Substitutions in a minibinder against an OmpA family protein

The target, an OmpA family protein from Pseudomonadota: MSSIEAIKSELGATETARGTLVALPGDVLFDFDKADIRPSARPILAKLAQLIESEKPGSISIEGHTDSKGDESYNDRLSLARARAVRDFLKDVHQVPGDTMKATGLGEDRPTAPNANPDGSDDEQGRQQNRRVEIVLGDG

The starting binder, 64 residues long: MTAHERLERDPEYFDAVRGQQFKRLIRRILKAGDGEERERLIQKLRKARRVFEELAIALAKRQQ

A model of the two together, with the target as the first chain:
């Protein structure tokens, strides 16, 4: 197994029509209600930077997401701040060219898991899955 | 199977995730009394509807 295949496996990278997708859990990257990168998250972002260097994507989309709890406008701002923090970390620490990266905050508008159970109560596992930053390495 | 793949392959999961989102947006629009907030929510609904339609078409293609 090549070292890049090991990195893809560790990151949970998958191939999509948009390119290589990496979804990083928000709870790994940030403390509650914060957009600052946790020191403990630096190793996984370093592995993301290695993948970027290997694939040399023409474009990188960094997309912040929240669960559906709380104020929608706040979630829009938090998700954008989180996407920007990941972009800035890759740029400043790992020298990923800034002009290849676009940071977008999508708030609660693009769930990949249910936020609520059928009876209307919170689905904590689904909400945790929705709290994420997605990185798409595209062809350009 | 990734969550994105489940959305495209599993209609029950699609409904649990995106149907729930759609209903939430409609409820918020109906509650909004502010013209600017209501218009912003309507724009979010339009975007969500386009994504919903694309996912539904993908789901239908994978059923047969």
């Amino acid at each position: 197994m090549s070292s890049i295949e090991a990195i893809k496996s560790e990151l949970g990278a998958t191939e999509t029509a948009r390119g290589t997708l990496v979804a990083l859990p928000g709870d790994v990257l940030f403390d509650f209600d914060k957009a600052d990168i946790r020191p403990s998250a630096r190793p996984i972002l370093a592995k993301l930077a290695q993948l970027i260097e290997s694939e040399k994507p023409g474009s990188i989309s960094i997309e912040g997401h929240t669960d559906s709890k709380g104020d929608e406008s706040y979630n829009d701002r938090l998700s954008l701040a989180r996407a920007r923090a990941v972009r800035d970390f890759l740029k400043d620490v790992h020298q990923v060219p800034g002009d290849t990266m676009k940071a977008t905050g999508l708030g609660e508008d693009r769930p990949t898991a249910p936020n609520a159970n059928p009876d209307g109560s919170d689905d904590e596992q689904g909400r945790q899955q929705n709290r994420r930053v997605e990185i798409v390495l595209g062809d350009g | 199977m990734t969550a994105h793949e489940r959305l495209e392959r599993d209609p029950e999961y699609f409904d649990a995730v995106r149907g729930q989102q759609f209903k939430r947006l409609i409820r918020r629009i109906l509650k909004a009394g502010d013209g600017e907030e209501r218009e912003r929510l309507i724009q979010k609904l339009r975007k969500a509807r386009r994504v919903f339609e694309e996912l539904a078409i993908a789901l239908a293609k994978r059923q047969q």

The site centres on the target loop from Glu108 to Ala116. The binder's first helix meets target Thr112 and Leu21, its second follows the loop, and basic side chains from its second and third face the target's acidic Glu72, Asp76, Glu108 and Asp109. Every structure and binding outcome here is computed, not measured. Each trial modifies the running best, initially the starting binder.

Trial 1. Which binds more tightly, the H4Q variant or the running best?

Prediction: The running best. Binder His4 rests against target Leu21 and Thr112 and hydrogen-bonds to Glu134. Glutamine only grazes Thr112, suggesting that the ring fills this spot better.

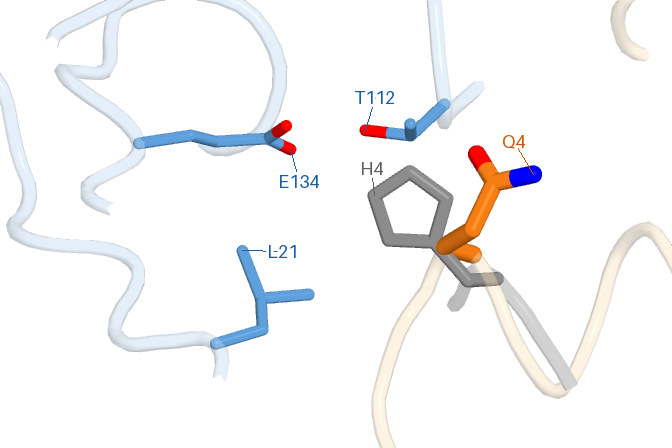
H4Q beside target Leu21, Thr112 and Glu134, with the old side chain gray, the new one orange and target residues blue. Here and below, any dashes link polar atoms that lie close in one sampled model; some don't hold up in repeat predictions, and the text doesn't count them.

Trial 2. Do T2R, A3D, L7A and R40K leave binding intact?

Prediction: No, they impair it severely. The original residues touch target Thr14, Thr112 and Glu72, but the variant cannot be placed reliably. Adding charge and removing nonpolar bulk beside Thr112 may hurt, though no substitution can be blamed individually.

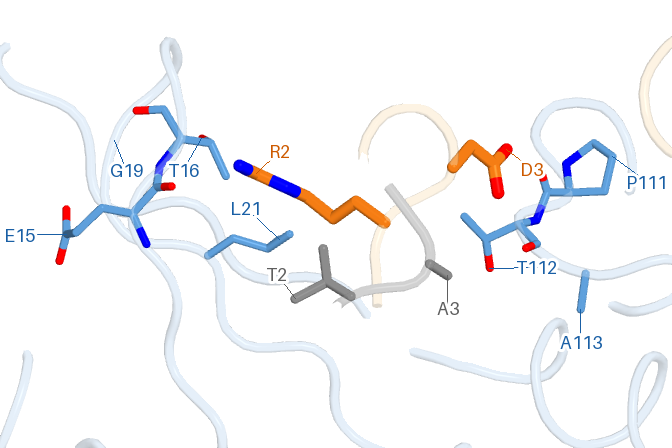
A3D and T2R overlaid on the earlier pose, near target Thr16, Leu21 and Thr112.

Trial 3. Does Q21H make this a better or a worse binder?

Prediction: A far better one, which becomes the running best. Like glutamine, binder His21 hydrogen-bonds to the backbone of target Asp109 and touches Pro111, but it also packs against Asp109. A flat, polar ring plausibly suits both jobs. Elsewhere, binder Glu5 replaces Thr2 against target Thr14, binder Tyr13 reaches target Ala113, and binder His4 loses target Thr112 and Glu134.

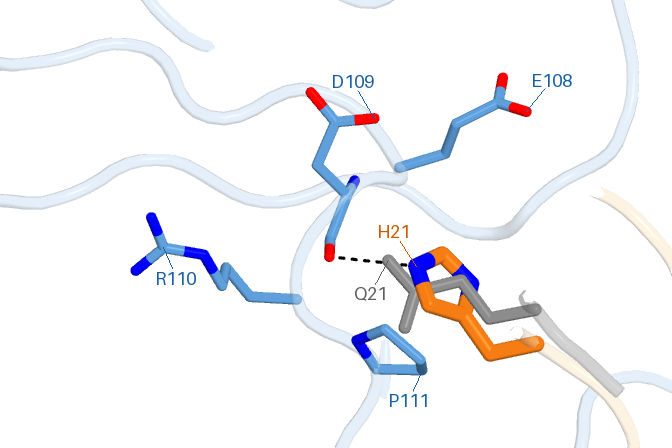
Q21H beside target Glu108 through Pro111.

Trial 4. Compare the V17T, Q20N, H21I and R28K variant with the running best: which binds more tightly?

Prediction: The running best, by far. No dependable bound arrangement emerges. The substitutions alter three residues lining the target loop and a salt-bridge partner of target Glu72, so their effects cannot be separated.

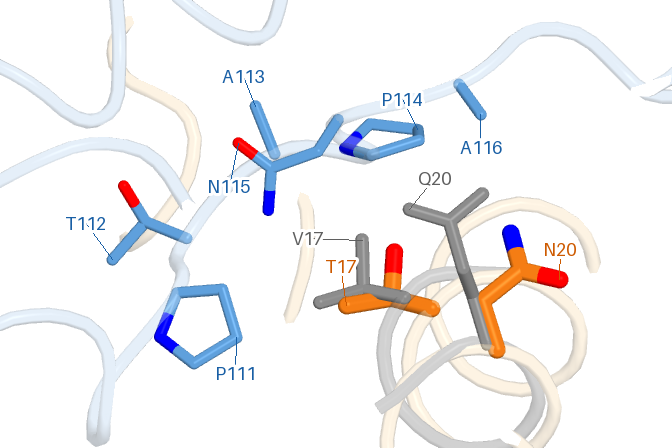
V17T and Q20N overlaid on the earlier pose, beside target Pro111 through Ala116.

Trial 5. Does Q20F leave binding intact?

Prediction: No, it greatly weakens it. Binder Gln20 hydrogen-bonds to the backbone of target Asn115 and Ala116. Phenylalanine still touches both, but cannot make those bonds and loses contact with Pro114. The polar amide appears to matter more than bulk.

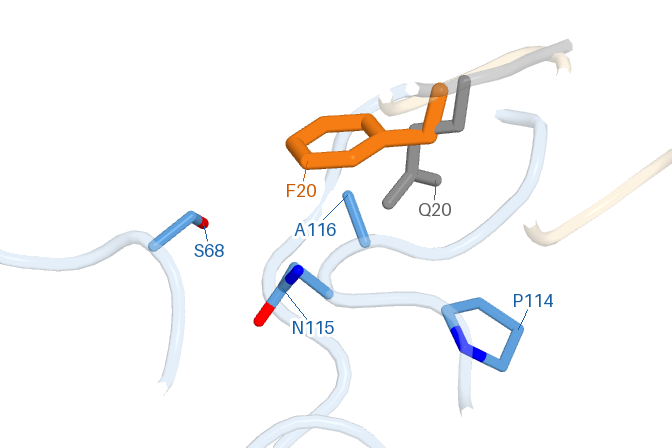
Q20F beside target Ser68, Pro114, Asn115 and Ala116.

Trial 6. Is the binder better or worse with V17L?

Prediction: Much worse. Both side chains lie against target Pro111 through Pro114. Binder Arg28 and Lys44 gain contacts with target Glu72 and Asp76, respectively, while binder Tyr13 loses target Ala113. These shifts hardly explain the drop, though the longer leucine may crowd a snug fit.

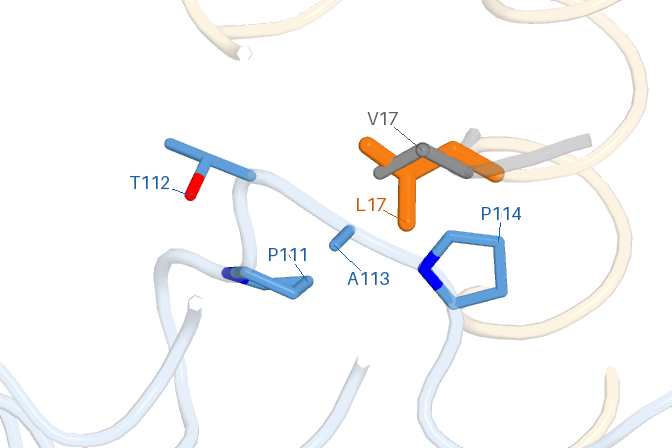
V17L beside target Pro111 through Pro114.

Trial 7. Which holds the target more tightly, the H21K variant or the running best?

Prediction: The running best, by a wide margin. With lysine, the binder has no trustworthy placement. A flexible, charged chain apparently cannot reproduce the ring's fit against target Asp109 and Pro111, despite the acidic surroundings.

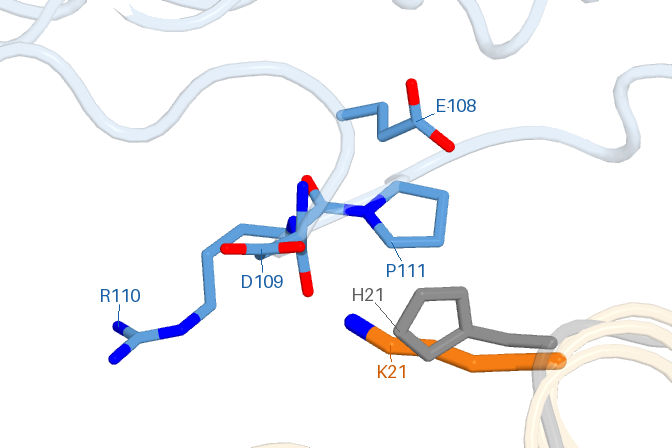
H21K overlaid on the earlier pose, beside target Glu108 through Pro111.

Trial 8. Is binding preserved with H21Y?

Prediction: No, it weakens. Tyrosine keeps the packing against target Asp109 and Pro111, but its hydrogen bond goes to the Asp109 side chain instead of the backbone. Keeping a ring may explain why it costs less than lysine.

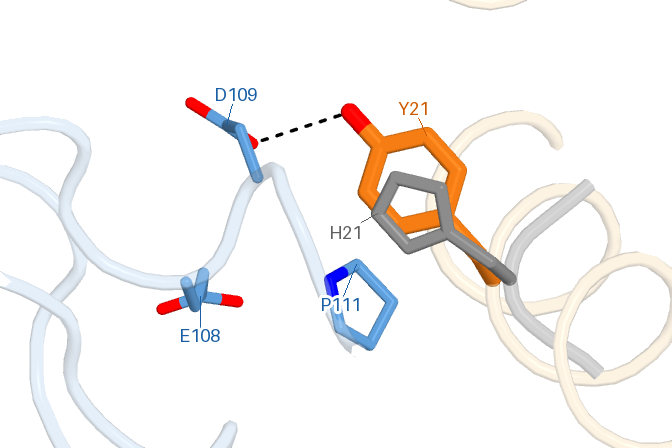
H21Y beside target Glu108, Asp109 and Pro111.

Trial 9. Does E53G make a better or a worse binder?

Prediction: Neither; it stays comparable and is not carried forward. Position 53, in the binder's third helix, has no lasting contact with the target as either residue, which may explain the tolerance.

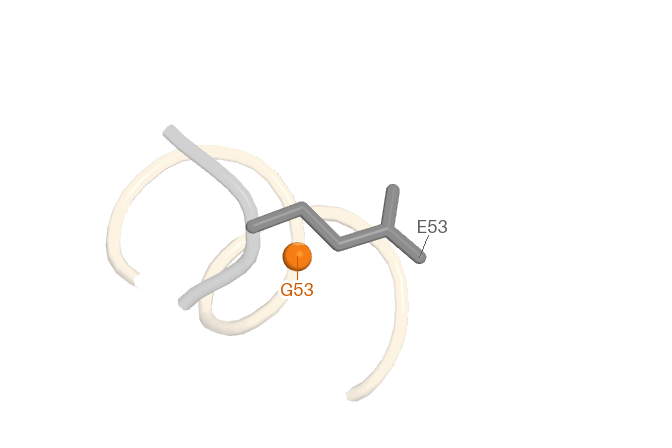
E53G, with no target residue close enough to draw.

Trial 10. Compare the R40V variant with the running best: which binds more tightly?

Prediction: The running best, by a long way. Binder Arg40 forms a salt bridge with target Glu72, whereas short, neutral valine keeps no hold on the target. Binder Glu37 also stops sitting near the like-charged Glu72, but that relief seems too small to compensate.

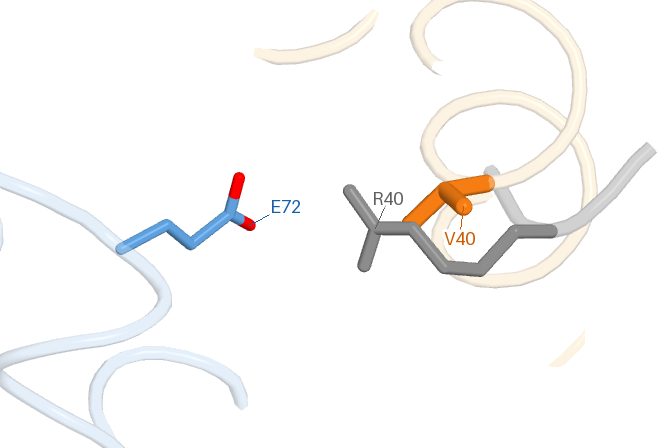
R40V beside target Glu72.

Trial 11. Does A3H leave binding intact?

Prediction: No, it impairs it badly. Histidine retains alanine's contact with target Thr112 and adds packing and a hydrogen bond to Gln129. The contacts do not explain the loss; the ring may simply be too bulky here.

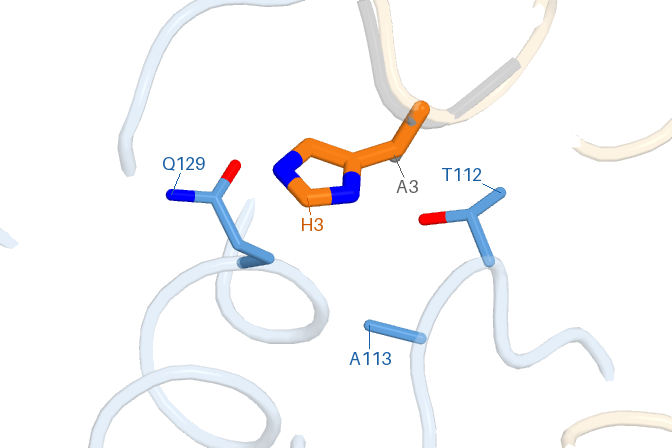
A3H beside target Thr112, Ala113 and Gln129.

Trial 12. Is the binder better or worse with K23D?

Prediction: Worse. Neither residue consistently touches the target, so the cause is probably indirect. Aspartate is a poorer helix former, and it makes the binder less positive opposite an acidic site.

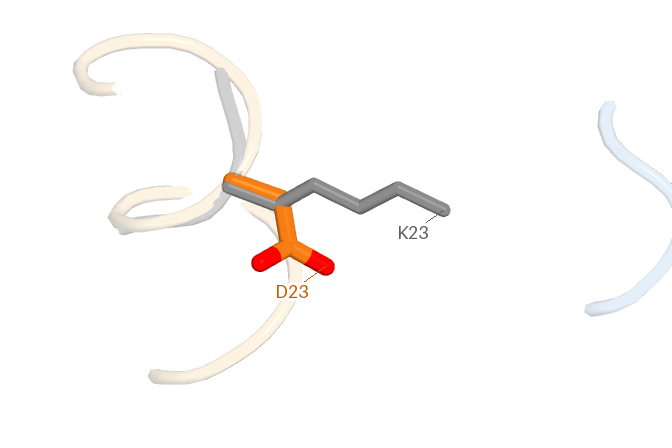
K23D, with no target residue close enough to draw.

Trial 13. Which binds more tightly, the running best or a variant with E5Q, R28E, R40D and K44I?

Prediction: The running best, by far. The variant's position on the target is uncertain. Binder Arg28, Arg40 and Lys44 all form salt bridges with target Glu72, and Lys44 also pairs with target Asp109. Replacing them with acids and a hydrocarbon probably turns attraction into repulsion, though no single substitution is isolated.

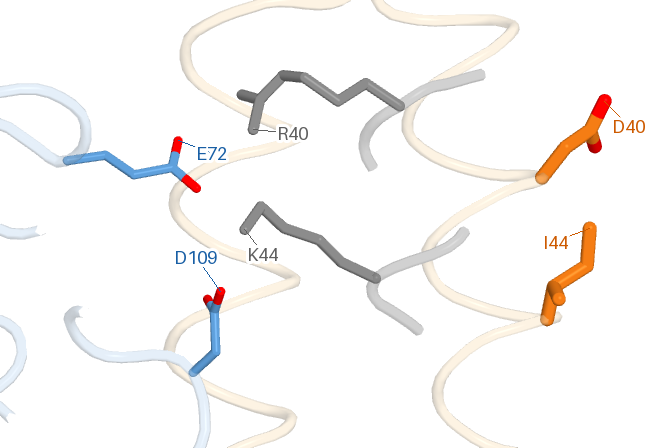
K44I and R40D overlaid on the earlier pose, beside target Glu72 and Asp109.

Trial 14. Do T2L, A3S, V17L and R40K preserve binding?

Prediction: No, it falls sharply. Binder Ser3 adds hydrogen bonds to target Thr112 and Gln129, and binder position 2 stays peripheral, but Lys40 misses arginine's salt bridge to target Glu72. V17L is very damaging alone and could account for the result, leaving the other effects unclear.

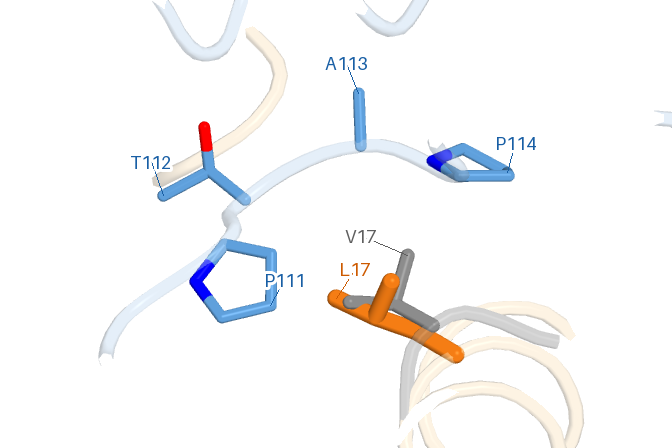
V17L beside target Pro111, Thr112, Ala113 and Pro114.

Trial 15. Do H4P, L7I, Y13L and K44A make a better or a worse binder?

Prediction: A far worse one, without a reliable bound structure. Leucine cannot supply binder Tyr13's hydrogen bond to the target Thr112 backbone, alanine cannot form binder Lys44's salt bridges, and proline may disturb the first helix. Any of these could contribute.

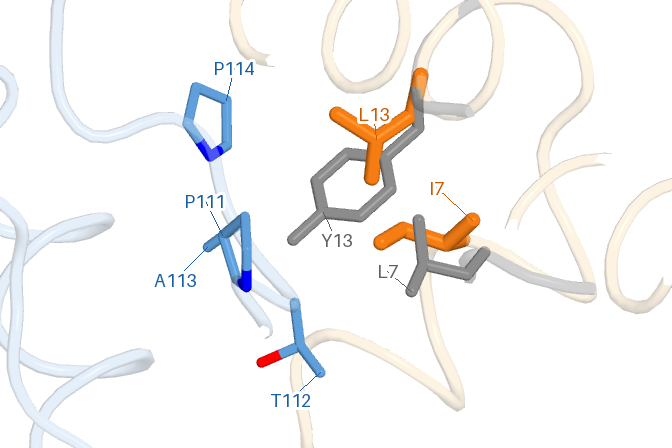
Y13L and L7I overlaid on the earlier pose, beside target Pro111 through Pro114.

Trial 16. Compare the A3P, K47D, R49K and V51Y variant with the running best: which binds more tightly?

Prediction: The variant, which becomes the running best. Binder Tyr51 keeps valine's contact with target Arg110 and adds a hydrogen bond to the Pro111 backbone, a reach its long, hydroxyl-tipped side chain allows. Binder Pro3, at the start of a helix where proline often fits, touches target Gln129 as well as Thr112. Binder positions 47 and 49 remain off the interface. The new contacts may explain the gain, but neither is tested alone.

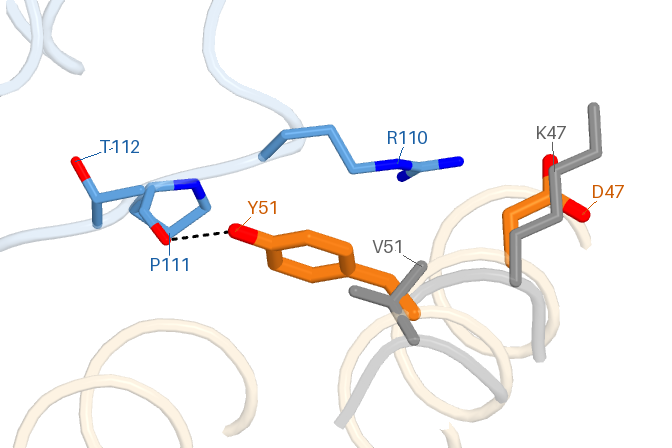
V51Y and K47D, shown with target Arg110, Pro111 and Thr112.

Trial 17. Does L7I leave binding intact?

Prediction: Yes, essentially untouched, and it is not carried forward. Leucine and isoleucine offer similar nonpolar bulk to target Thr112. New hydrogen bonds from binder His4 to target Thr14 and from binder Tyr51 to the target Arg110 backbone bring no clear benefit.

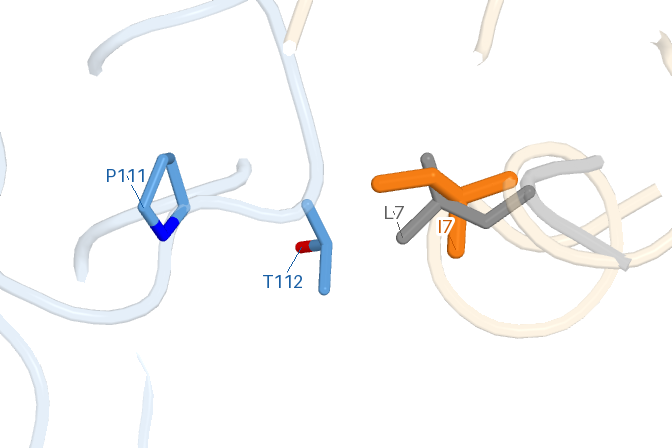
L7I beside target Pro111 and Thr112.

The best design overall comes from trial 16 and carries A3P, Q21H, K47D, R49K and V51Y. It is predicted to bind far better than the start, with a confidently modelled interface.

Its sequence: MTPHERLERDPEYFDAVRGQHFKRLIRRILKAGDGEERERLIQKLRDAKRYFEELAIALAKRQQ

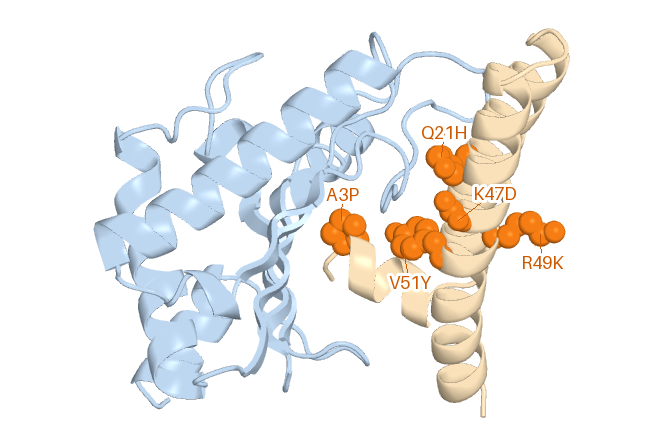
The final complex, with the target pale blue, the binder pale orange and side chains that differ from the start as orange spheres.

What does this target want from a binder? The predictions favor close-fitting side chains along its Asp109 to Ala116 loop, several bonding to its backbone. On the binder, that means compact valine at 17, glutamine's amide at 20 and histidine's small polar ring at 21. Tyr13, Tyr51 and Pro3 also meet this loop, though their support comes only from combined substitutions. Histidine is preferred over glutamine at 4, and either leucine or isoleucine serves at 7.

They also favor positive charge facing target Glu72 and Asp109, from binder Arg28, Lys44 and, most directly tested, Arg40. They disfavor removing or reversing those charges, aspartate at binder position 23, and bulkier replacements such as His3, Leu17, Phe20 or Tyr21, even when new contacts appear.